# Side-chain requirements at a nanobody interface with bacteriohemerythrin

The surface covered by this nanobody (VHH) is largely helical, with a further stretch of loop at the C-terminal end of the target chain. The target is a bacteriohemerythrin from an uncultured Desulfovibrio species, and the sequence may represent a single domain of it. All structures and outcomes here come from computation, not measurement.

Target sequence: MTPDDIQWVREYAVGVDSIDNAHRELFAIVRRLHIITEQEKRYQWVAEEGIKYLKRYALKHFEDEEAYMRAIRYPGLPGHLLQHEGFRTRVLPRVEGHLAAAGYSPDAIQRFLTILRLWITRHILVHDKNIRPEGADTDTAAESRAKHNTF

Starting nanobody: QLQLQESGPGLVKPSETLSLTCTVSGGSISAPYSSWGWIRQPPGKGLEWIGHIFDSILAFYNPSLENRVTISVDTSKNQFSLKLSSVTAADTAVYYCARIVSNYGANFEVDVRGQGTLVTVSS

Co-folded model of the target and the binder:
Amino acid sequence: MTPDDIQWVREYAVGVDSIDNAHRELFAIVRRLHIITEQEKRYQWVAEEGIKYLKRYALKHFEDEEAYMRAIRYPGLPGHLLQHEGFRTRVLPRVEGHLAAAGYSPDAIQRFLTILRLWITRHILVHDKNIRPEGADTDTAAESRAKHNTF
Amino acid sequence: QLQLQESGPGLVKPSETLSLTCTVSGGSISAPYSSWGWIRQPPGKGLEWIGHIFDSILAFYNPSLENRVTISVDTSKNQFSLKLSSVTAADTAVYYCARIVSNYGANFEVDVRGQGTLVTVSS
Repeated sequence: MTPDDIQWVREYAVGVDSIDNAHRELFAIVRRLHIITEQEKRYQWVAEEGIKYLKRYALKHFEDEEAYMRAIRYPGLPGHLLQHEGFRTRVLPRVEGHLAAAGYSPDAIQRFLTILRLWITRHILVHDKNIRPEGADTDTAAESRAKHNTF
Repeated sequence: QLQLQESGPGLVKPSETLSLTCTVSGGSISAPYSSWGWIRQPPGKGLEWIGHIFDSILAFYNPSLENRVTISVDTSKNQFSLKLSSVTAADTAVYYCARIVSNYGANFEVDVRGQGTLVTVSS
């Protein structure tokens, strides 16, 4: 069974080419790992190496995103740093721990990838779309974030 | 067949911690890819998403509440819980536990919920 379509979509655009390109690549990596895990009998070795790559890519991207936010003097930087730190120190270790405890089974890999994608998607929609230079006044991202968090 | 039932105190003093438990029957809270969470409706207002836990592993919280909220799971009892600390009168609401589905984009939807329990924050 194939999971729902795993793609970066235009709704996720932040409006900064370097950030949007990195986000597209993150989704592409996750999608490739989903496909490989479903189709390849020797998935475990490939998935373990791919997951190491995905982790390094995501952490490097957060460093680059932080550097961009500092360069434009984004007023929300302190709160955004807390989100990235929470990912590094709490989210990623927790979900990796569950994957390892399940022995990297195909189902555990698919669940791990789904969890990371959901975290990344929410992080983009709630936090990354607010990235803007000091003094920017338009609050469209705040309105979108409010709708995303209410029923 | 799937049924959710909230339980917990209906009255909580200001500054204390609101604590609710949801008992699930007719299904397993540890089913793969399942999401279980809490919503509330303050008097005269619409529904507000509090948070949910995906796959018994990763919790997502409403940013306006995330400093005060914890959702946890007890798979042995087929239960999940809400703790909301430092409550004020603004936290008075009917609280519902629910199974949450994500449509992948901007919104989370409820497909099954409990009957709700009124929690009043009052001196």

Numbering is sequential along each chain and follows no antibody scheme. In the starting model, the binder's CDR2 residues F54, I57, L58 and F60 cover a patch that includes target I115, L118 and W119, while binder D55 forms a salt bridge with target R111. CDR1 meets target R111 and T114, and both CDR3 and the framework reach target F151. Each variant is built on, and compared with, the best design so far, called the current lead.

## The CDR1 and CDR3 loops

Predicted affinity after P32D, in CDR1, stands far below that of the starting design. The proline makes no stable contact with the target, yet with aspartate the complex can no longer be modelled reliably. Proline restricts the backbone, so it may help to position the neighbouring binder Y33.

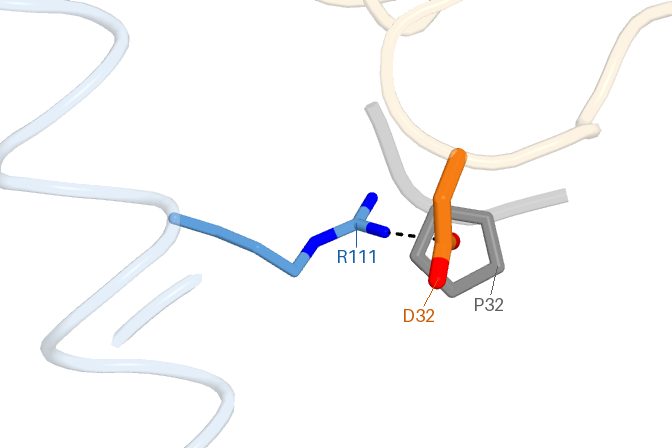
P32D is shown with target R111, with the old side chain in gray, the new one in orange and the target in blue. Dashes in these pictures mark polar contacts in a single prediction; only those that persist from model to model count as bonds in the text.

For G105N, in CDR3, the prediction is that binding improves. Glycine only grazes target L125, whereas asparagine also brushes target V9, Y12 and T121. These light contacts may add up, or replacing glycine may steady the loop. This variant becomes the current lead.

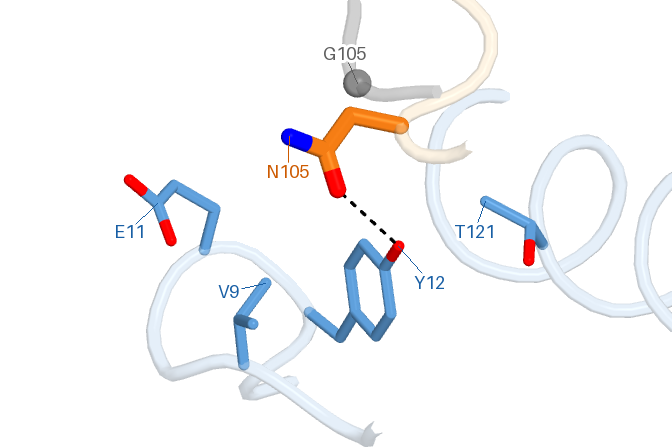
G105N is shown with target V9, E11, Y12 and T121.

On this prediction, Y33K in CDR1 would make binding much weaker. Tyrosine rests against target R111 and T114, while lysine finds no lasting partner. Elsewhere, binder Y61 loses its backbone hydrogen bond to target R122, and gains such as a hydrogen bond from binder E66 to target Q83 do not compensate. A flexible cation is probably a poor substitute for a ring lying against arginine.

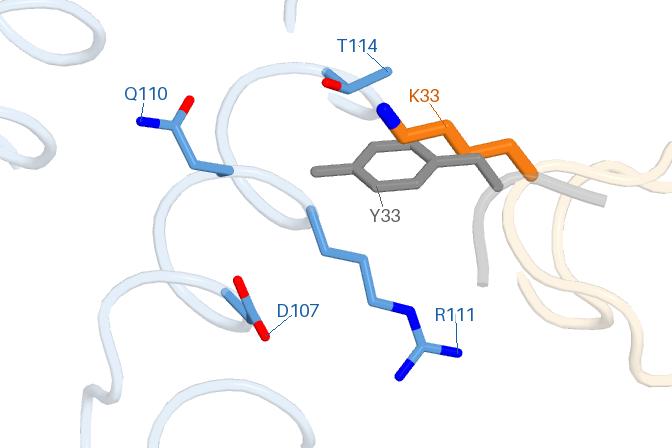
Y33K is shown with target D107, Q110, R111 and T114.

Modelled affinity after Y33Q also falls far below that of the current lead. Glutamine keeps neither tyrosine contact, and binder I57 shifts, gaining packing against target R94 but losing its backbone hydrogen bond there and its contact with target I115. Since glutamine is neutral, loss of the ring explains the two results better than charge alone.

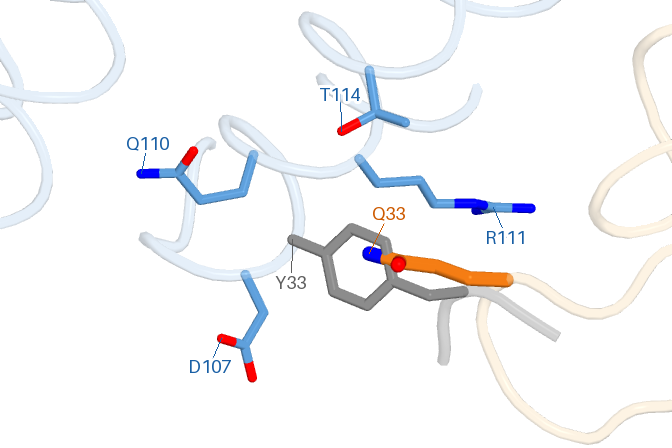
Y33Q is shown with target D107, Q110, R111 and T114.

## Across the helical face

For I57D with Y61D, both in CDR2, computed binding deteriorates sharply. In the current lead, binder I57 lies against target H98 and I115, and binder I57 and Y61 make backbone hydrogen bonds to target R94 and R122, respectively. The variant has no dependable bound arrangement. Placing carboxylates around a hydrophobic patch may be costly, although the two mutations cannot be judged separately.

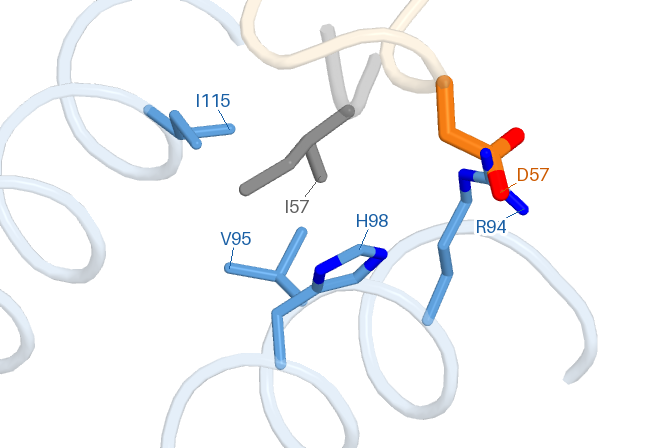
I57D is overlaid on the earlier design's pose, with target R94, V95, H98 and I115.

According to the model, Y33D in CDR1 together with A106Q in CDR3 would make binding far weaker. The pair replaces the ring that meets target R111 and T114 and enlarges an alanine that skims target T121, R122 and L125. The binder can no longer be placed with confidence. Losing the tyrosine could suffice, given the other substitutions there, so the effect of glutamine remains unknown.

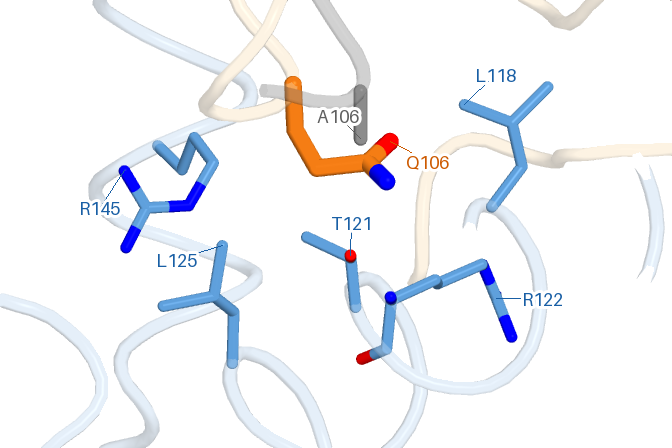
A106Q is shown with target L118, T121, R122, L125 and R145.

Expected affinity after Y104A, in CDR3, is about level with that of the current lead. Alanine gives up packing against target D5 but retains the backbone hydrogen bond to target Y12. Meanwhile, binder N107 gains a hydrogen bond to target H148, and binder Y61 loses its bond to target R122. This ring appears dispensable, but the mutation offers no clear advantage and is not kept.

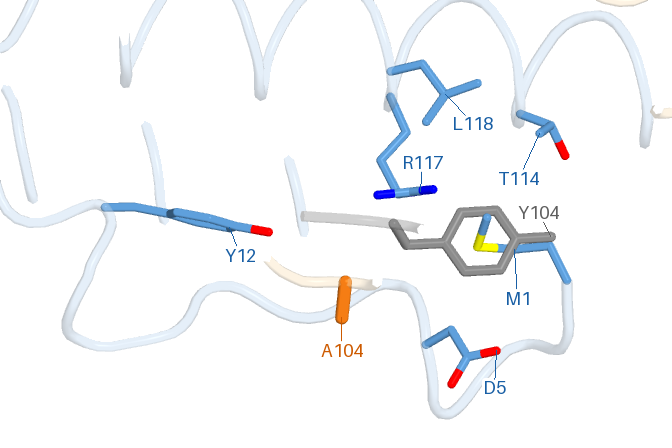
Y104A is shown with target M1, D5, Y12, T114, R117 and L118.

With F54Y, in CDR2, predicted binding deteriorates severely. Either ring contacts target T114, I115 and L118, but in the variant binder Y33 loses its packing against target T114, as does binder F60 against target R122. The added hydroxyl may fit poorly in this largely nonpolar site and disturb the surrounding side chains.

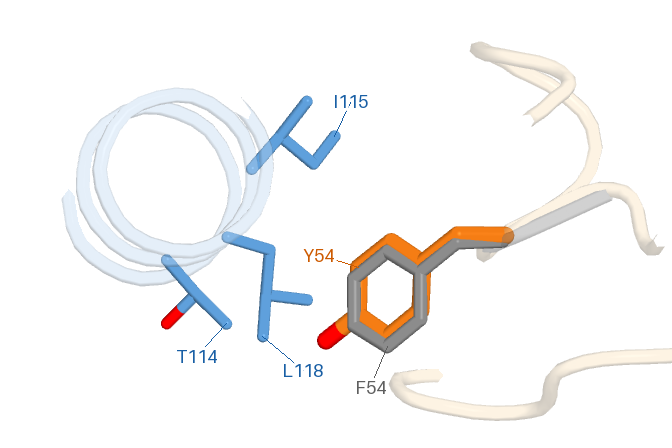
F54Y is shown with target T114, I115 and L118.

## CDR3 near the target's C-terminal loop

On this prediction, E109Y in CDR3 would make binding stronger. Neither glutamate nor tyrosine holds a persistent contact with the target in this comparison, so the contacts do not explain the gain. E109Y joins G105N in the current lead.

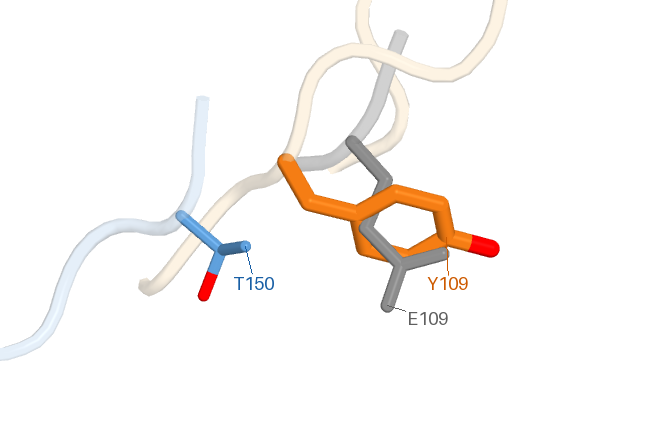
E109Y is shown with target T150.

Computed affinity after the adjacent F108E stands below that of the current lead. Phenylalanine lightly touches target T150 and F151, while glutamate makes similarly faint contact with target H148 and T150. A charged side chain is plausibly a less suitable neighbour for the ring of target F151, and the mutation is set aside.

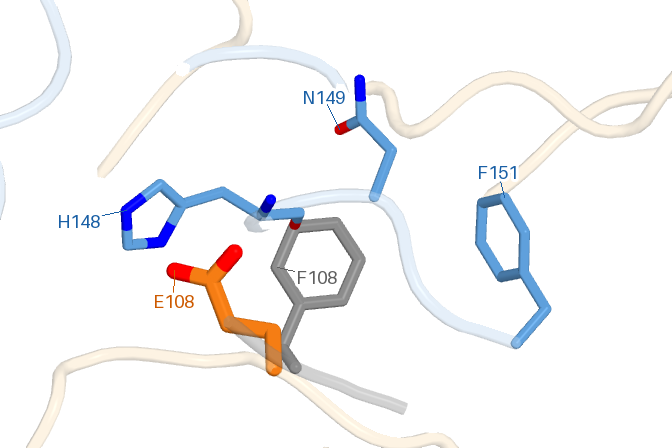
F108E is shown with target H148, N149 and F151.

## Around the CDR2 patch

For F60Y, in CDR2, the modelled result is that binding deteriorates greatly. Phenylalanine fits against target L118, W119 and R122, and tyrosine keeps only the arginine contact. Binder I57 also loses its backbone hydrogen bond to target R94, although binder N107 gains packing against target H148. As at binder position 54, a hydroxyl seems hard to accommodate among nonpolar side chains.

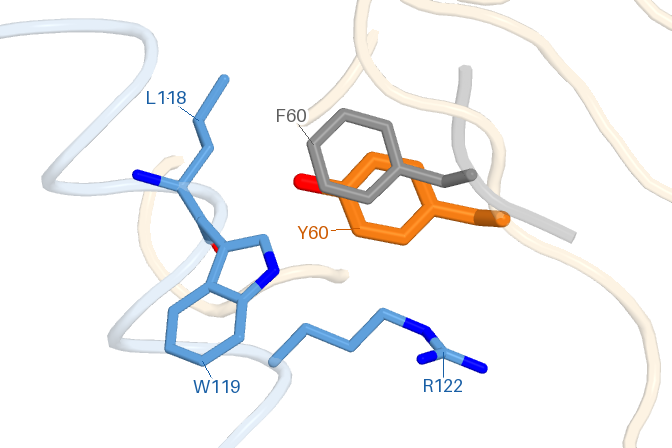
F60Y is shown with target L118, W119 and R122.

By this calculation, F60L combined with N107R in CDR3 would make binding much weaker. Of the three partners of phenylalanine, leucine reaches only target W119, and only marginally. Arginine replaces a glancing contact with target N149 by a salt bridge with target E11. The lost aromatic packing is the likelier cause in view of F60Y, but neither mutation is tested alone.

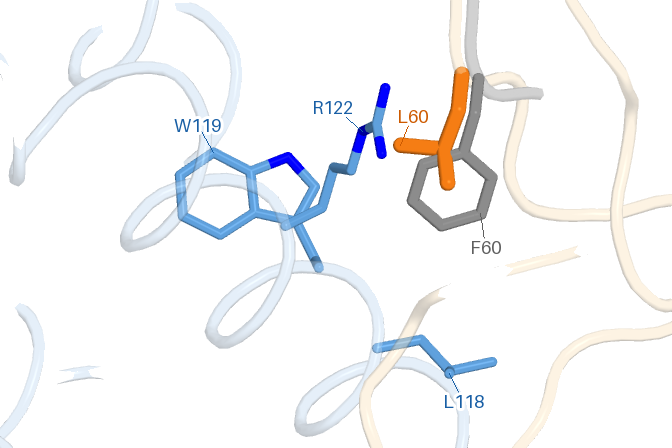
F60L is shown with target L118, W119 and R122.

Predicted affinity after I57N in CDR2 and A106S in CDR3 lies far below that of the current lead. Before mutation, the isoleucine sits against target V95, H98 and I115, with a backbone hydrogen bond to target R94, and the alanine rests on target T121. Afterwards, no reliable complex emerges. Both mutations make a nonpolar contact polar, and either could be responsible.

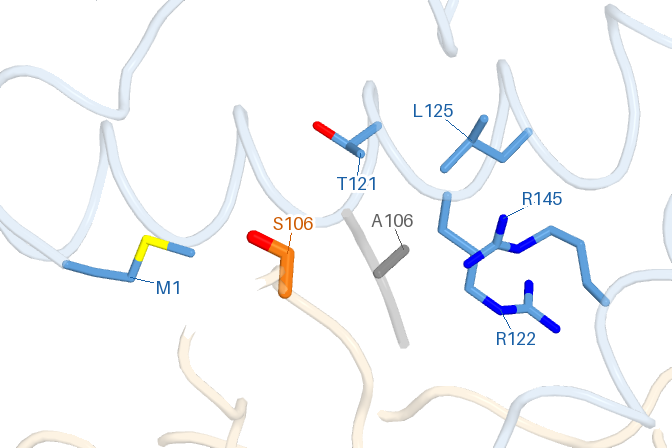
A106S is overlaid on the earlier design's pose, with target M1, T121, R122, L125 and R145.

With S56E, in CDR2, binding is expected to deteriorate sharply. Serine scarcely meets target R94, whereas glutamate forms a backbone hydrogen bond with it, though no salt bridge. This apparent gain in contact leaves the outcome unexplained.

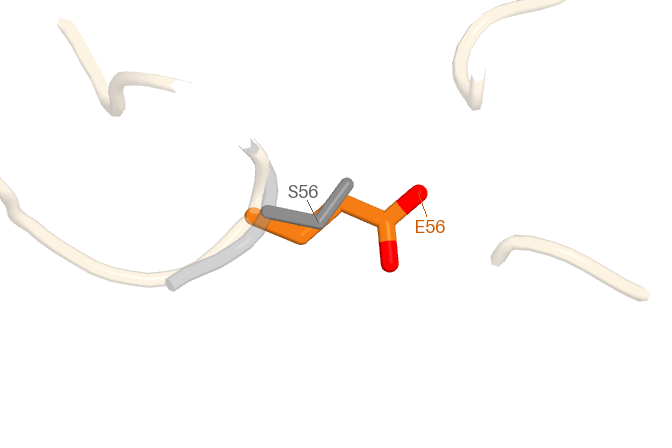
S56E is shown with no target residue close enough to be drawn.

## CDR3 and target residues 148 to 151

On this prediction, N107T together with F108W, both in CDR3, would make binding stronger. Threonine settles against target H148, where asparagine only grazed target N149. Tryptophan turns the faint contacts of phenylalanine into packing against target N149 and F151, with a backbone hydrogen bond to target N149 and a bond between its own main chain and that of target T150. The larger ring may help CDR3 lie along the target loop, although the gain can be assigned only to the pair. Both mutations are kept.

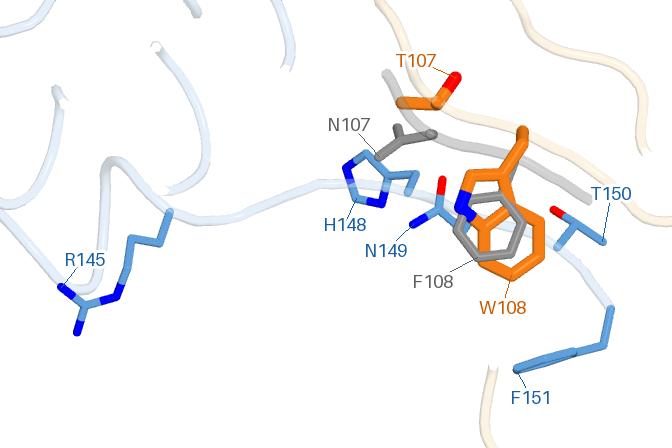
N107T and F108W are shown with target R145, H148, N149, T150 and F151.

## The interface as a whole

The best design of the series carries G105N, N107T, F108W and E109Y, all in CDR3. Its predicted binding is far better than that of the start, and its interface is modelled with confidence. Binder Y109 now rests on target T150, binder V110 makes a main-chain hydrogen bond with that same threonine, and binder I39, L47, W49, W108 and V110 gather around target F151.

Best design: QLQLQESGPGLVKPSETLSLTCTVSGGSISAPYSSWGWIRQPPGKGLEWIGHIFDSILAFYNPSLENRVTISVDTSKNQFSLKLSSVTAADTAVYYCARIVSNYNATWYVDVRGQGTLVTVSS

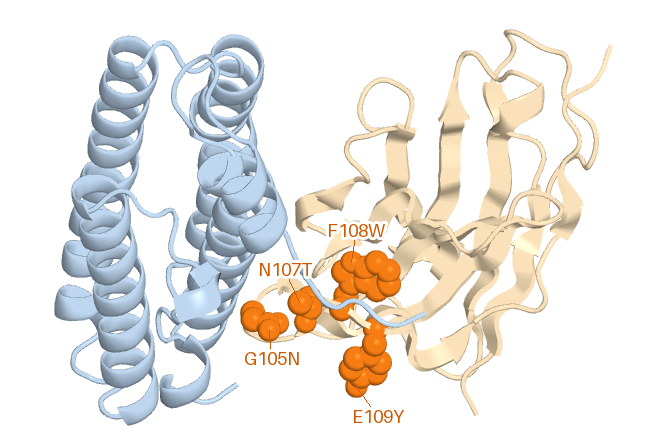
The whole complex is shown with the target in pale blue, the binder in pale orange and the side chains that differ from the start as orange spheres.

The predictions favor a binder that preserves its packing on the helices while engaging the target's C-terminal loop. On the helices, this means tyrosine at binder position 33, against target R111 and T114, and phenylalanine at binder positions 54 and 60, over target I115, L118 and W119. Nonpolar binder I57 and a small binder A106 also appear suitable, although they are varied only in double mutants. The salt bridge of binder D55 and the packing of binder L58 persist but are untested.

In CDR3, the predictions favor asparagine at 105, tyrosine at 109, and threonine at 107 paired with tryptophan at 108, while the ring at 104 seems optional. They disfavor lysine or glutamine at binder position 33, an added hydroxyl at 54 or 60, and the acidic substitutions tried at 32, 56 and 108, despite the arginines on this face of the target.